Substitutions in a minibinder against a DUF2218 domain-containing protein

The target was a DUF2218 domain-containing protein from Alphaproteobacteria.

Target sequence: MAKTIAVVPTESGWKYVQQLCKHWAHKLEVDLGDQKGVVKFAEATAVMTSDAKALTVEIEASSADVLERMKAVVSSHLDRFAFREAPLPFEWKAA

Starting binder: DLERLKRILHARFDDDVADALFFMMEDLLEEFARTGDFERVRRQFDRAFRRQFGGELSEEQLRLARRIFLRALRAARRNYRRYHR

All structures were modeled, and every effect on binding is a prediction drawn from them rather than a measurement.

(1) D27Q and F53Q together greatly reduced predicted binding relative to the starting design, which remained the reference. Binder D27, on helix 2, had formed salt bridges with target K15 and R84 and rested against target F83, while binder F53, on helix 3, lay against target R80. The variant could not be placed reliably on the target. Loss of the negative charge, the aromatic ring or both may have been responsible.

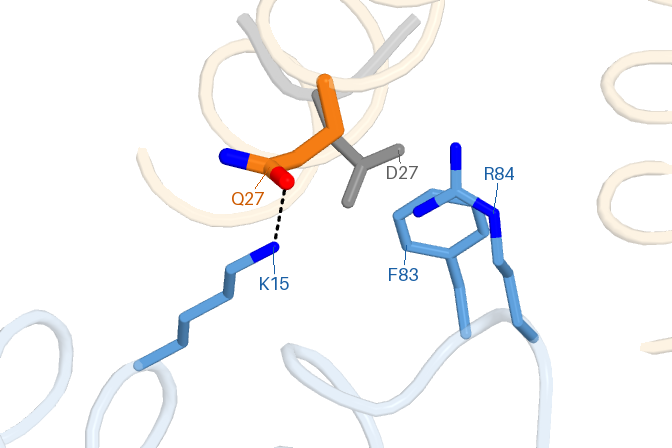
D27Q beside target K15, F83 and R84, with the old side chain in gray, the new one in orange and target residues in blue. Here and below, any dashes link polar atoms that lie close in one sampled model; the text follows the consensus of the predictions, so the two can differ.

(2) E31L left predicted binding essentially unchanged and was not kept. The glutamate on binder helix 2 had paired with target R84, which the leucine only grazed. Binder Q44 gained a hydrogen bond to the same arginine, possibly making up for the lost salt bridge.

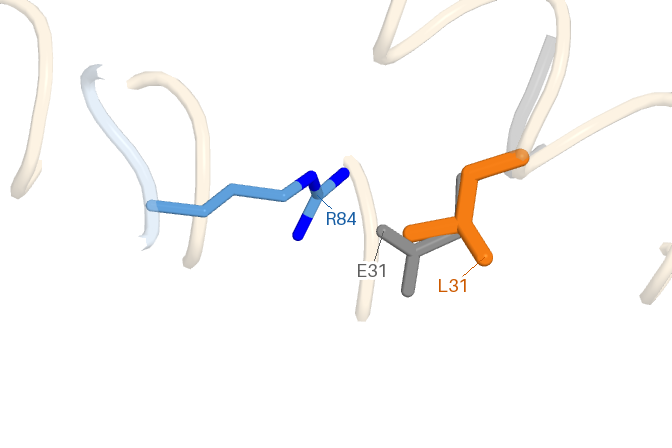
E31L beside target R84.

(3) D15P made no appreciable difference to predicted binding, and the reference stayed the same. The aspartate, on binder helix 2, had no lasting contact with the target, and the proline merely brushed target H23, consistent with a position at the margin of the interface.

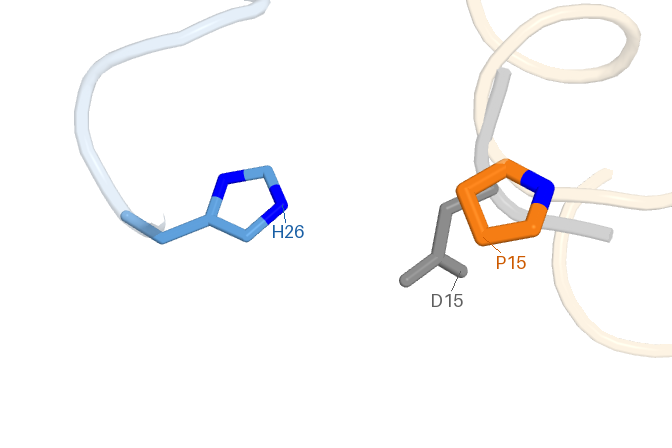
D15P shown with target H26.

(4) M24I with E31Q was predicted to impair binding severely, and both were dropped. On binder helix 2, isoleucine lay against target F83 as methionine had, while glutamine replaced the salt bridge to target R84 with a hydrogen bond. Binder F23 also gained contact with target K15. Because trial 2 had tolerated loss of the charge at 31, a poor fit of the stiffer, beta-branched isoleucine is a plausible cause, although M24I was not tested alone.

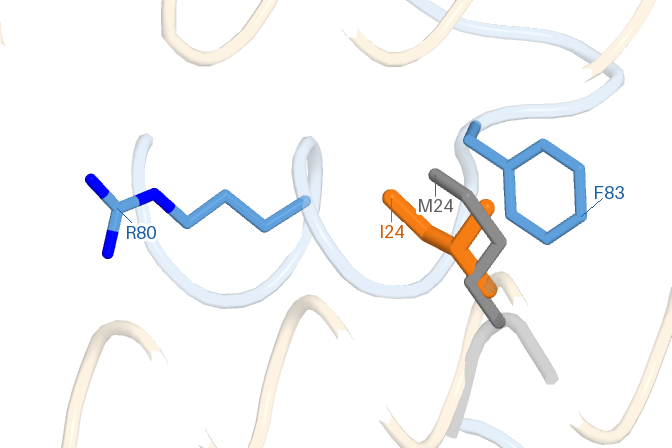
M24I beside target R80 and F83.

(5) N79Y reduced predicted binding and was not adopted. This position lies on binder helix 4, where neither asparagine nor tyrosine made persistent contact with the target. The contacts did not explain the result.

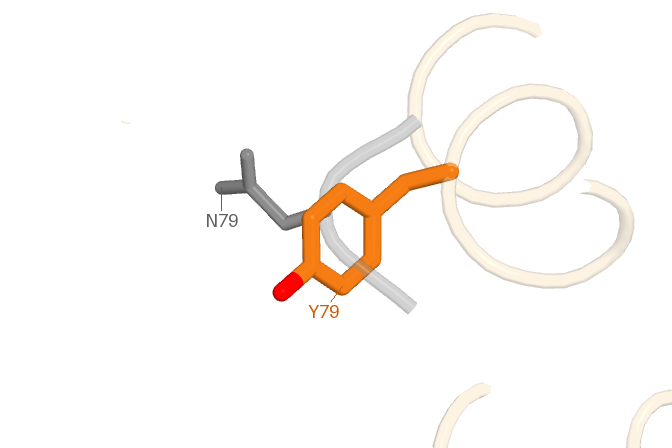
N79Y on the binder, with no target residue near enough to be drawn.

(6) The pair D27P and Q44D was expected to hurt binding greatly and was discarded. Binder D27 had bridged target K15 and R84, and Q44, on helix 3, had just reached R84; the variant had no dependable binding mode. Proline removes the acid and tends to disrupt a helix from within, either of which could have mattered, but its effect was not separated from that of Q44D.

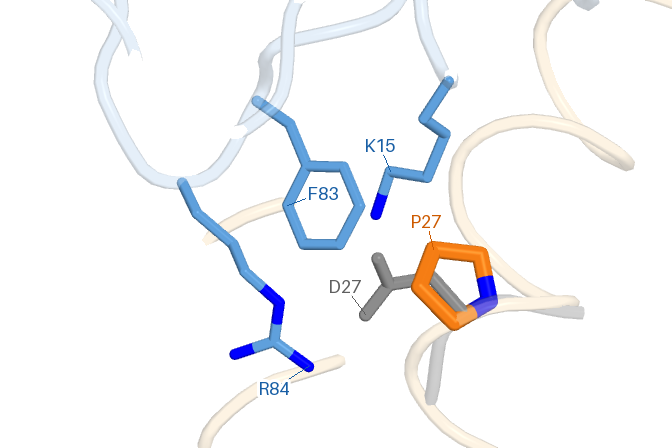
D27P laid onto the earlier design's pose, with target K15, F83 and R84.

(7) With F23V, predicted binding was sharply reduced, so phenylalanine stayed. Its ring had extended from binder helix 2 to target Q19 and F81, and with valine the binder's position became uncertain. Valine has less reach and is less favorable in a helix, but the model could not show whether the missing ring or the branched replacement mattered more.

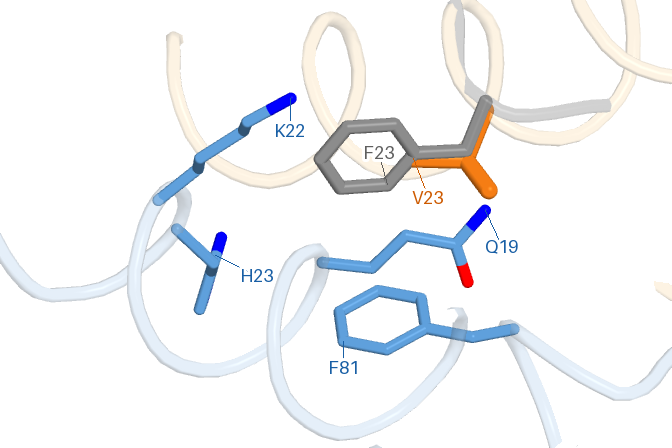
F23V superimposed on the earlier design's pose, with target Q19, K22, H23 and F81.

(8) After E56D, predicted binding was about the same, and the substitution was not retained. The shorter acid on binder helix 3 preserved the salt bridge to target R80, and binder Q52 gained contact with target F83. Either side-chain length appeared adequate for pairing with the flexible arginine.

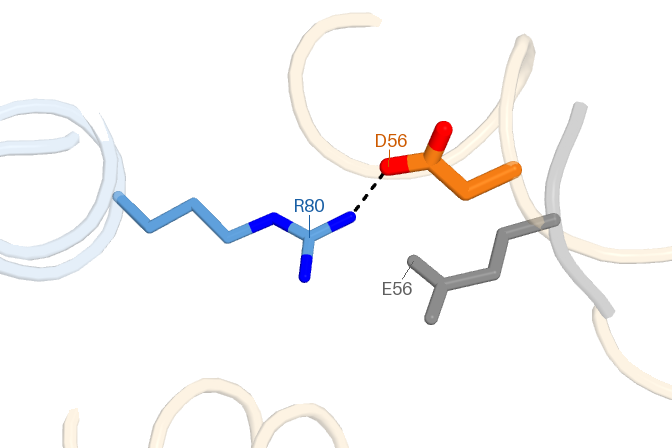
E56D beside target R80.

(9) Q52E was predicted to impair binding greatly and was rejected. The glutamine on binder helix 3 had lain against target R80, but no reliable complex was obtained with glutamate. Although an acid might seem suited to a neighboring arginine, target D79 and backbone carbonyls were also close. Glutamate may have been repelled by these groups, to which a glutamine side chain can donate hydrogen bonds.

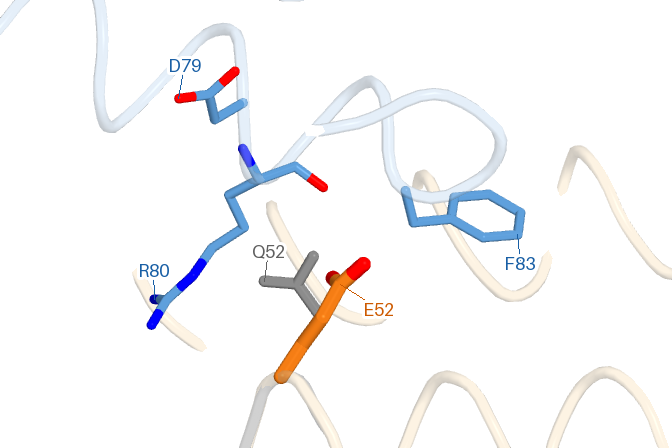
Q52E laid onto the earlier design's pose, with target D79, R80 and F83.

(10) A48Y improved predicted binding, and this variant became the reference. Alanine on binder helix 3 had contacted only target F83, whereas tyrosine lay against both F83 and R84 in the same target loop. Binder Q52 also shifted its packing from target R80 to F83. The gain probably came from fuller coverage of the loop, since a broad aromatic ring suits both a phenyl ring and an arginine side chain.

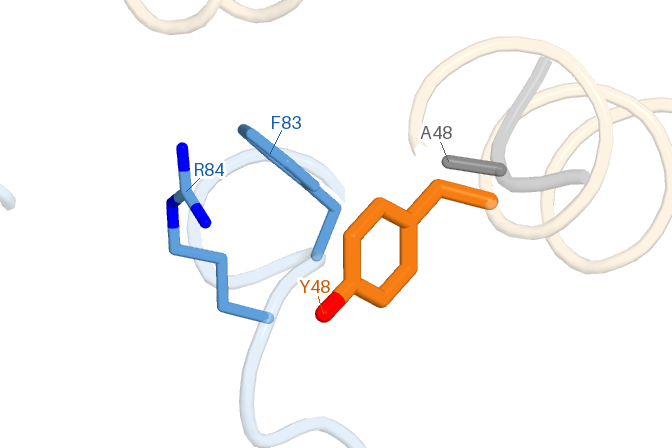
A48Y beside target F83 and R84.

(11) Combining D27Y with Y48M greatly reduced predicted binding against the new reference, which was retained. The substitutions removed both the acid that paired with target K15 and R84 and the ring at 48 that covered target F83 and R84. No trustworthy placement emerged, and the loss could not be divided between them.

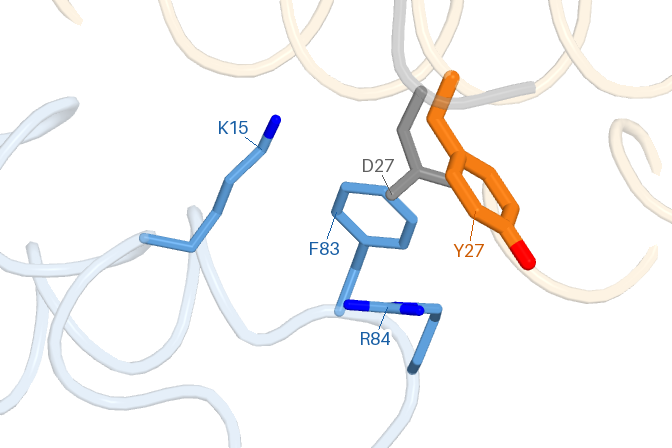
D27Y shown with target K15, F83 and R84.

(12) D27L plus L28M was expected to hurt binding severely, and neither was carried forward. Both new side chains on binder helix 2 still met target F83, as binder F23 now did, and L27 made a backbone hydrogen bond with target R84. However, the salt bridges from binder positions 27 and 31 disappeared, along with a hydrogen bond from binder Q52 to the backbone of target R80. Nonpolar contact apparently could not replace these polar interactions, though L28M may have carried its own cost.

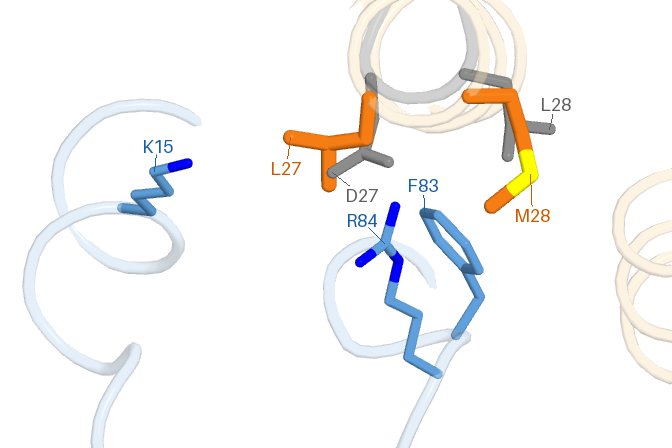
D27L and L28M beside target K15, F83 and R84.

(13) D19N and R51W together reduced predicted binding by a wide margin and were set aside. D19, on binder helix 2, had packed against and hydrogen-bonded to target H23, while R51, on helix 3, had no steady partner. The variant sat differently on the target, with N19 at F83 and the R80 backbone, and W51 against K22 and A25. Weaker anchoring at H23 or a competing surface offered by tryptophan could have caused the move.

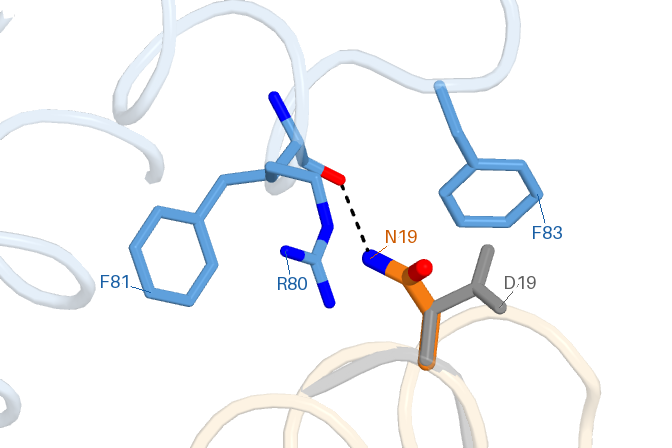
D19N with target R80, F81 and F83, the old binder laid onto the variant's pose.

(14) F23G with F53Y left predicted binding roughly unchanged, and the reference stood. Glycine gave up the packing against target Q19 and F81 and only skimmed Q19 and F83. Tyrosine lost the contact that binder F53 had made with target R80, and binder Q52 no longer lay against target F83. The contacts did not explain this tolerance, which suggested that the result for F23V reflected more than loss of the ring.

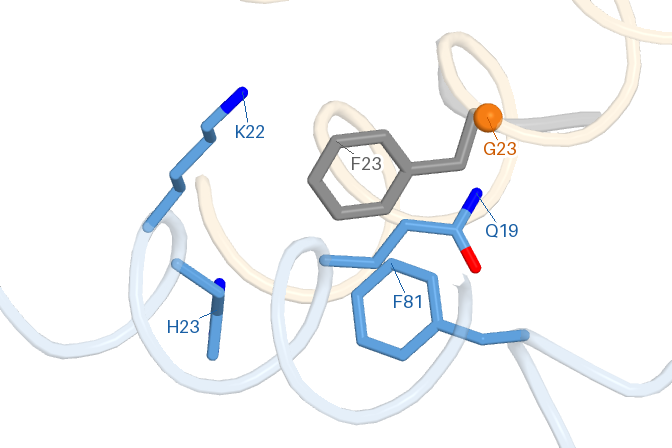
F23G beside target Q19, K22, H23 and F81.

(15) M24W was predicted to impair binding strongly and was not kept. Tryptophan maintained the contact with target F83 and formed a hydrogen bond to the backbone of target R80, while binder Q44 gained one to target R84. Binder Q52, however, lost both its own bond to that backbone and its contact with F83. The bulky indole may have displaced Q52 from a site that flexible methionine could share.

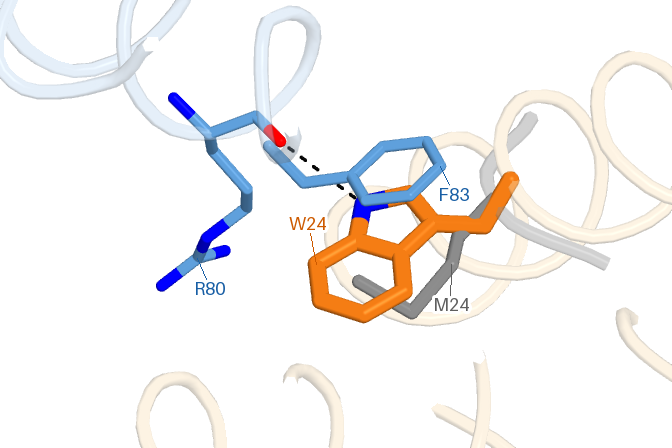
M24W beside target R80 and F83.

(16) R12H had no clear effect on predicted binding and was left out. Neither residue at this position on binder helix 1 engaged the target steadily. Binder F23 picked up contacts with target K15 and F83, without evident benefit.

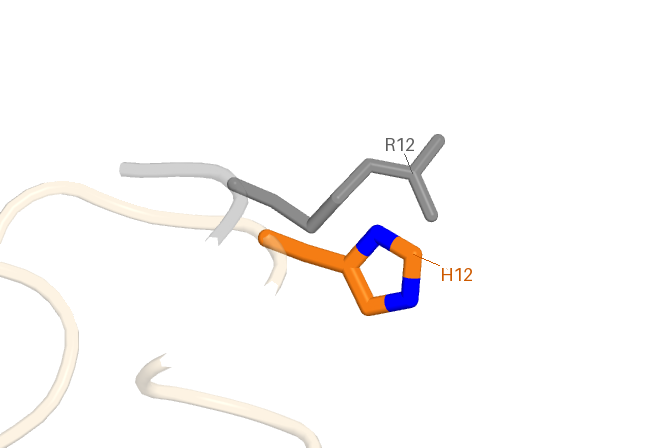
R12H on the binder, with no target residue close enough to be shown.

(17) For F23D with D27Y, predicted binding was far below that of the reference, and both were discarded. The pair put a charge where the binder had packed against target Q19 and F81, and removed the charge facing target K15 and R84. The modeled complex was too uncertain to assign new contacts, and either mismatch could have contributed.

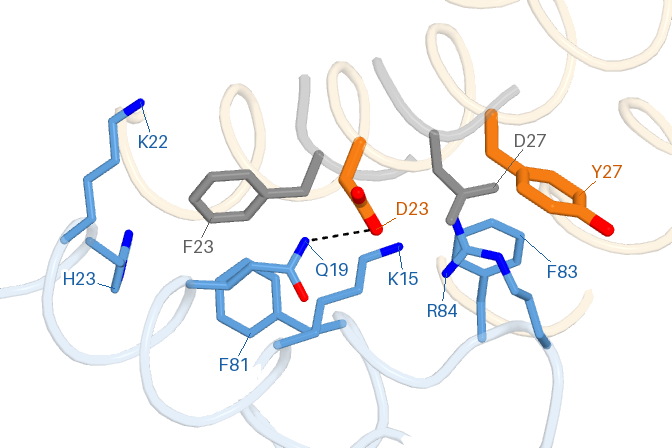
F23D and D27Y with target K15, Q19, K22, H23, F81, F83 and R84.

(18) D15P with A20G was predicted to improve binding, and both were carried into a new reference. Proline again only brushed target H23. Alanine on binder helix 2 had rested against target R80, whereas glycine made only light contact with R80 and F81, and binder D16 gained a backbone hydrogen bond with R80. Removing the methyl group may have let that arginine settle closer to the helix. D15P had been neutral in trial 3, which points toward A20G or the combination, but A20G was not tested alone.

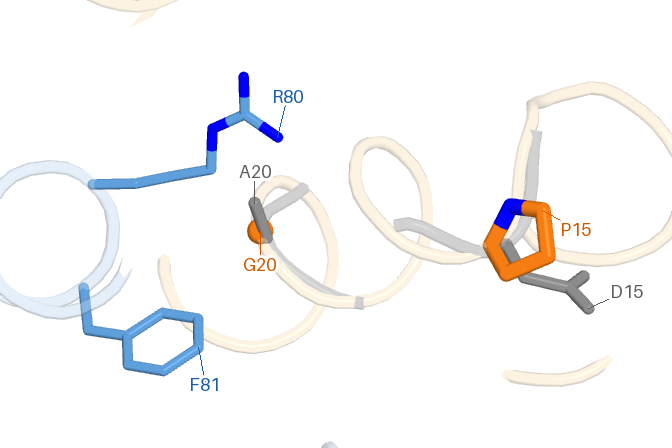
A20G and D15P shown with target R80 and F81.

(19) F23S with F53Y greatly reduced predicted binding, leaving the reference in place. Serine hydrogen-bonded to target Q19 and still touched target F81, but tyrosine scarcely reached target R80, and binder Q52 lost its bond to the R80 backbone. The contrast with trial 14, which also included F53Y, could reflect serine versus glycine or the presence of P15 and G20 in the binder.

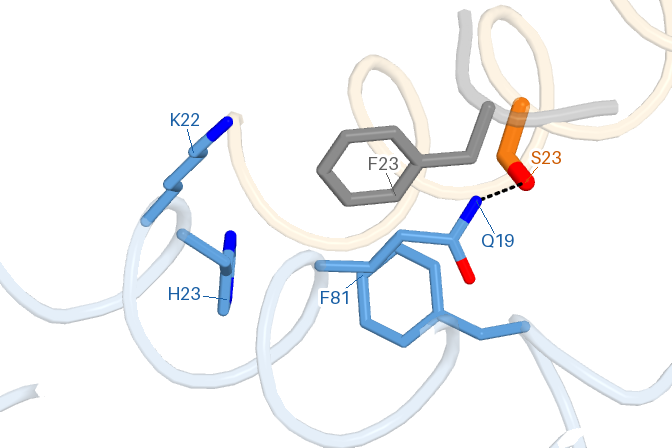
F23S beside target Q19, K22, H23 and F81.

The best design overall came from trial 18 and carried D15P, A20G and A48Y. Its predicted binding was greatly improved over the start, and its interface was modeled with confidence.

Final binder: DLERLKRILHARFDPDVADGLFFMMEDLLEEFARTGDFERVRRQFDRYFRRQFGGELSEEQLRLARRIFLRALRAARRNYRRYHR

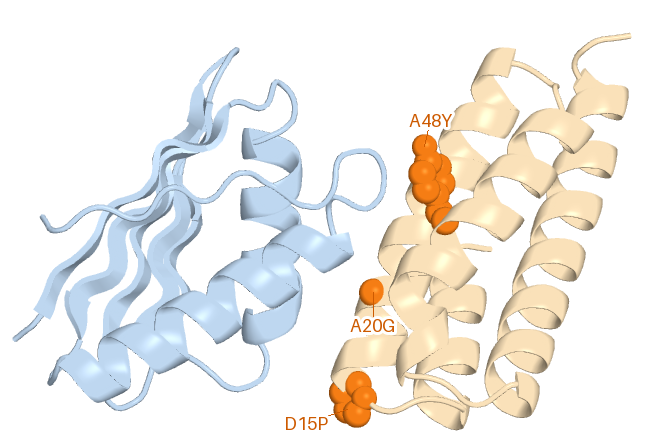
The whole final complex, with the target in pale blue, the binder in pale orange and the side chains that differ from the start as orange spheres.

The predictions favored a binder whose helices 2 and 3 surround target F83 with nonpolar side chains and offer acids to the basic residues nearby. Binder M24, L28 and Y48 covered F83, and tyrosine at 48, which also reached target R84, was the only substitution that helped on its own. An acid appeared preferable at binder position 27, facing target K15 and R84: every variant lacking it fared much worse, although each carried a second substitution. Binder E31 and E56 were less demanding, accepting leucine and aspartate, respectively.

Around target R80, the models favored neutral glutamine at binder position 52, which hydrogen-bonded to the backbone of target D79 and R80, and glycine at 20 together with proline at 15. Binder D16 and D19 held target H23, and binder R51 bonded to the backbone of target F83. Phenylalanine was the safest choice at binder position 23, against target Q19 and F81, and at 53, against target R80, although the F23G and F53Y pair was tolerated in one background.

The predictions argued against an acid at binder position 52, tryptophan and possibly isoleucine at 24, valine at 23, and D19N combined with R51W. Serine and aspartate at 23 fared poorly in the pairs tested, and tyrosine at binder position 79 was disfavored despite making no steady contact with the target.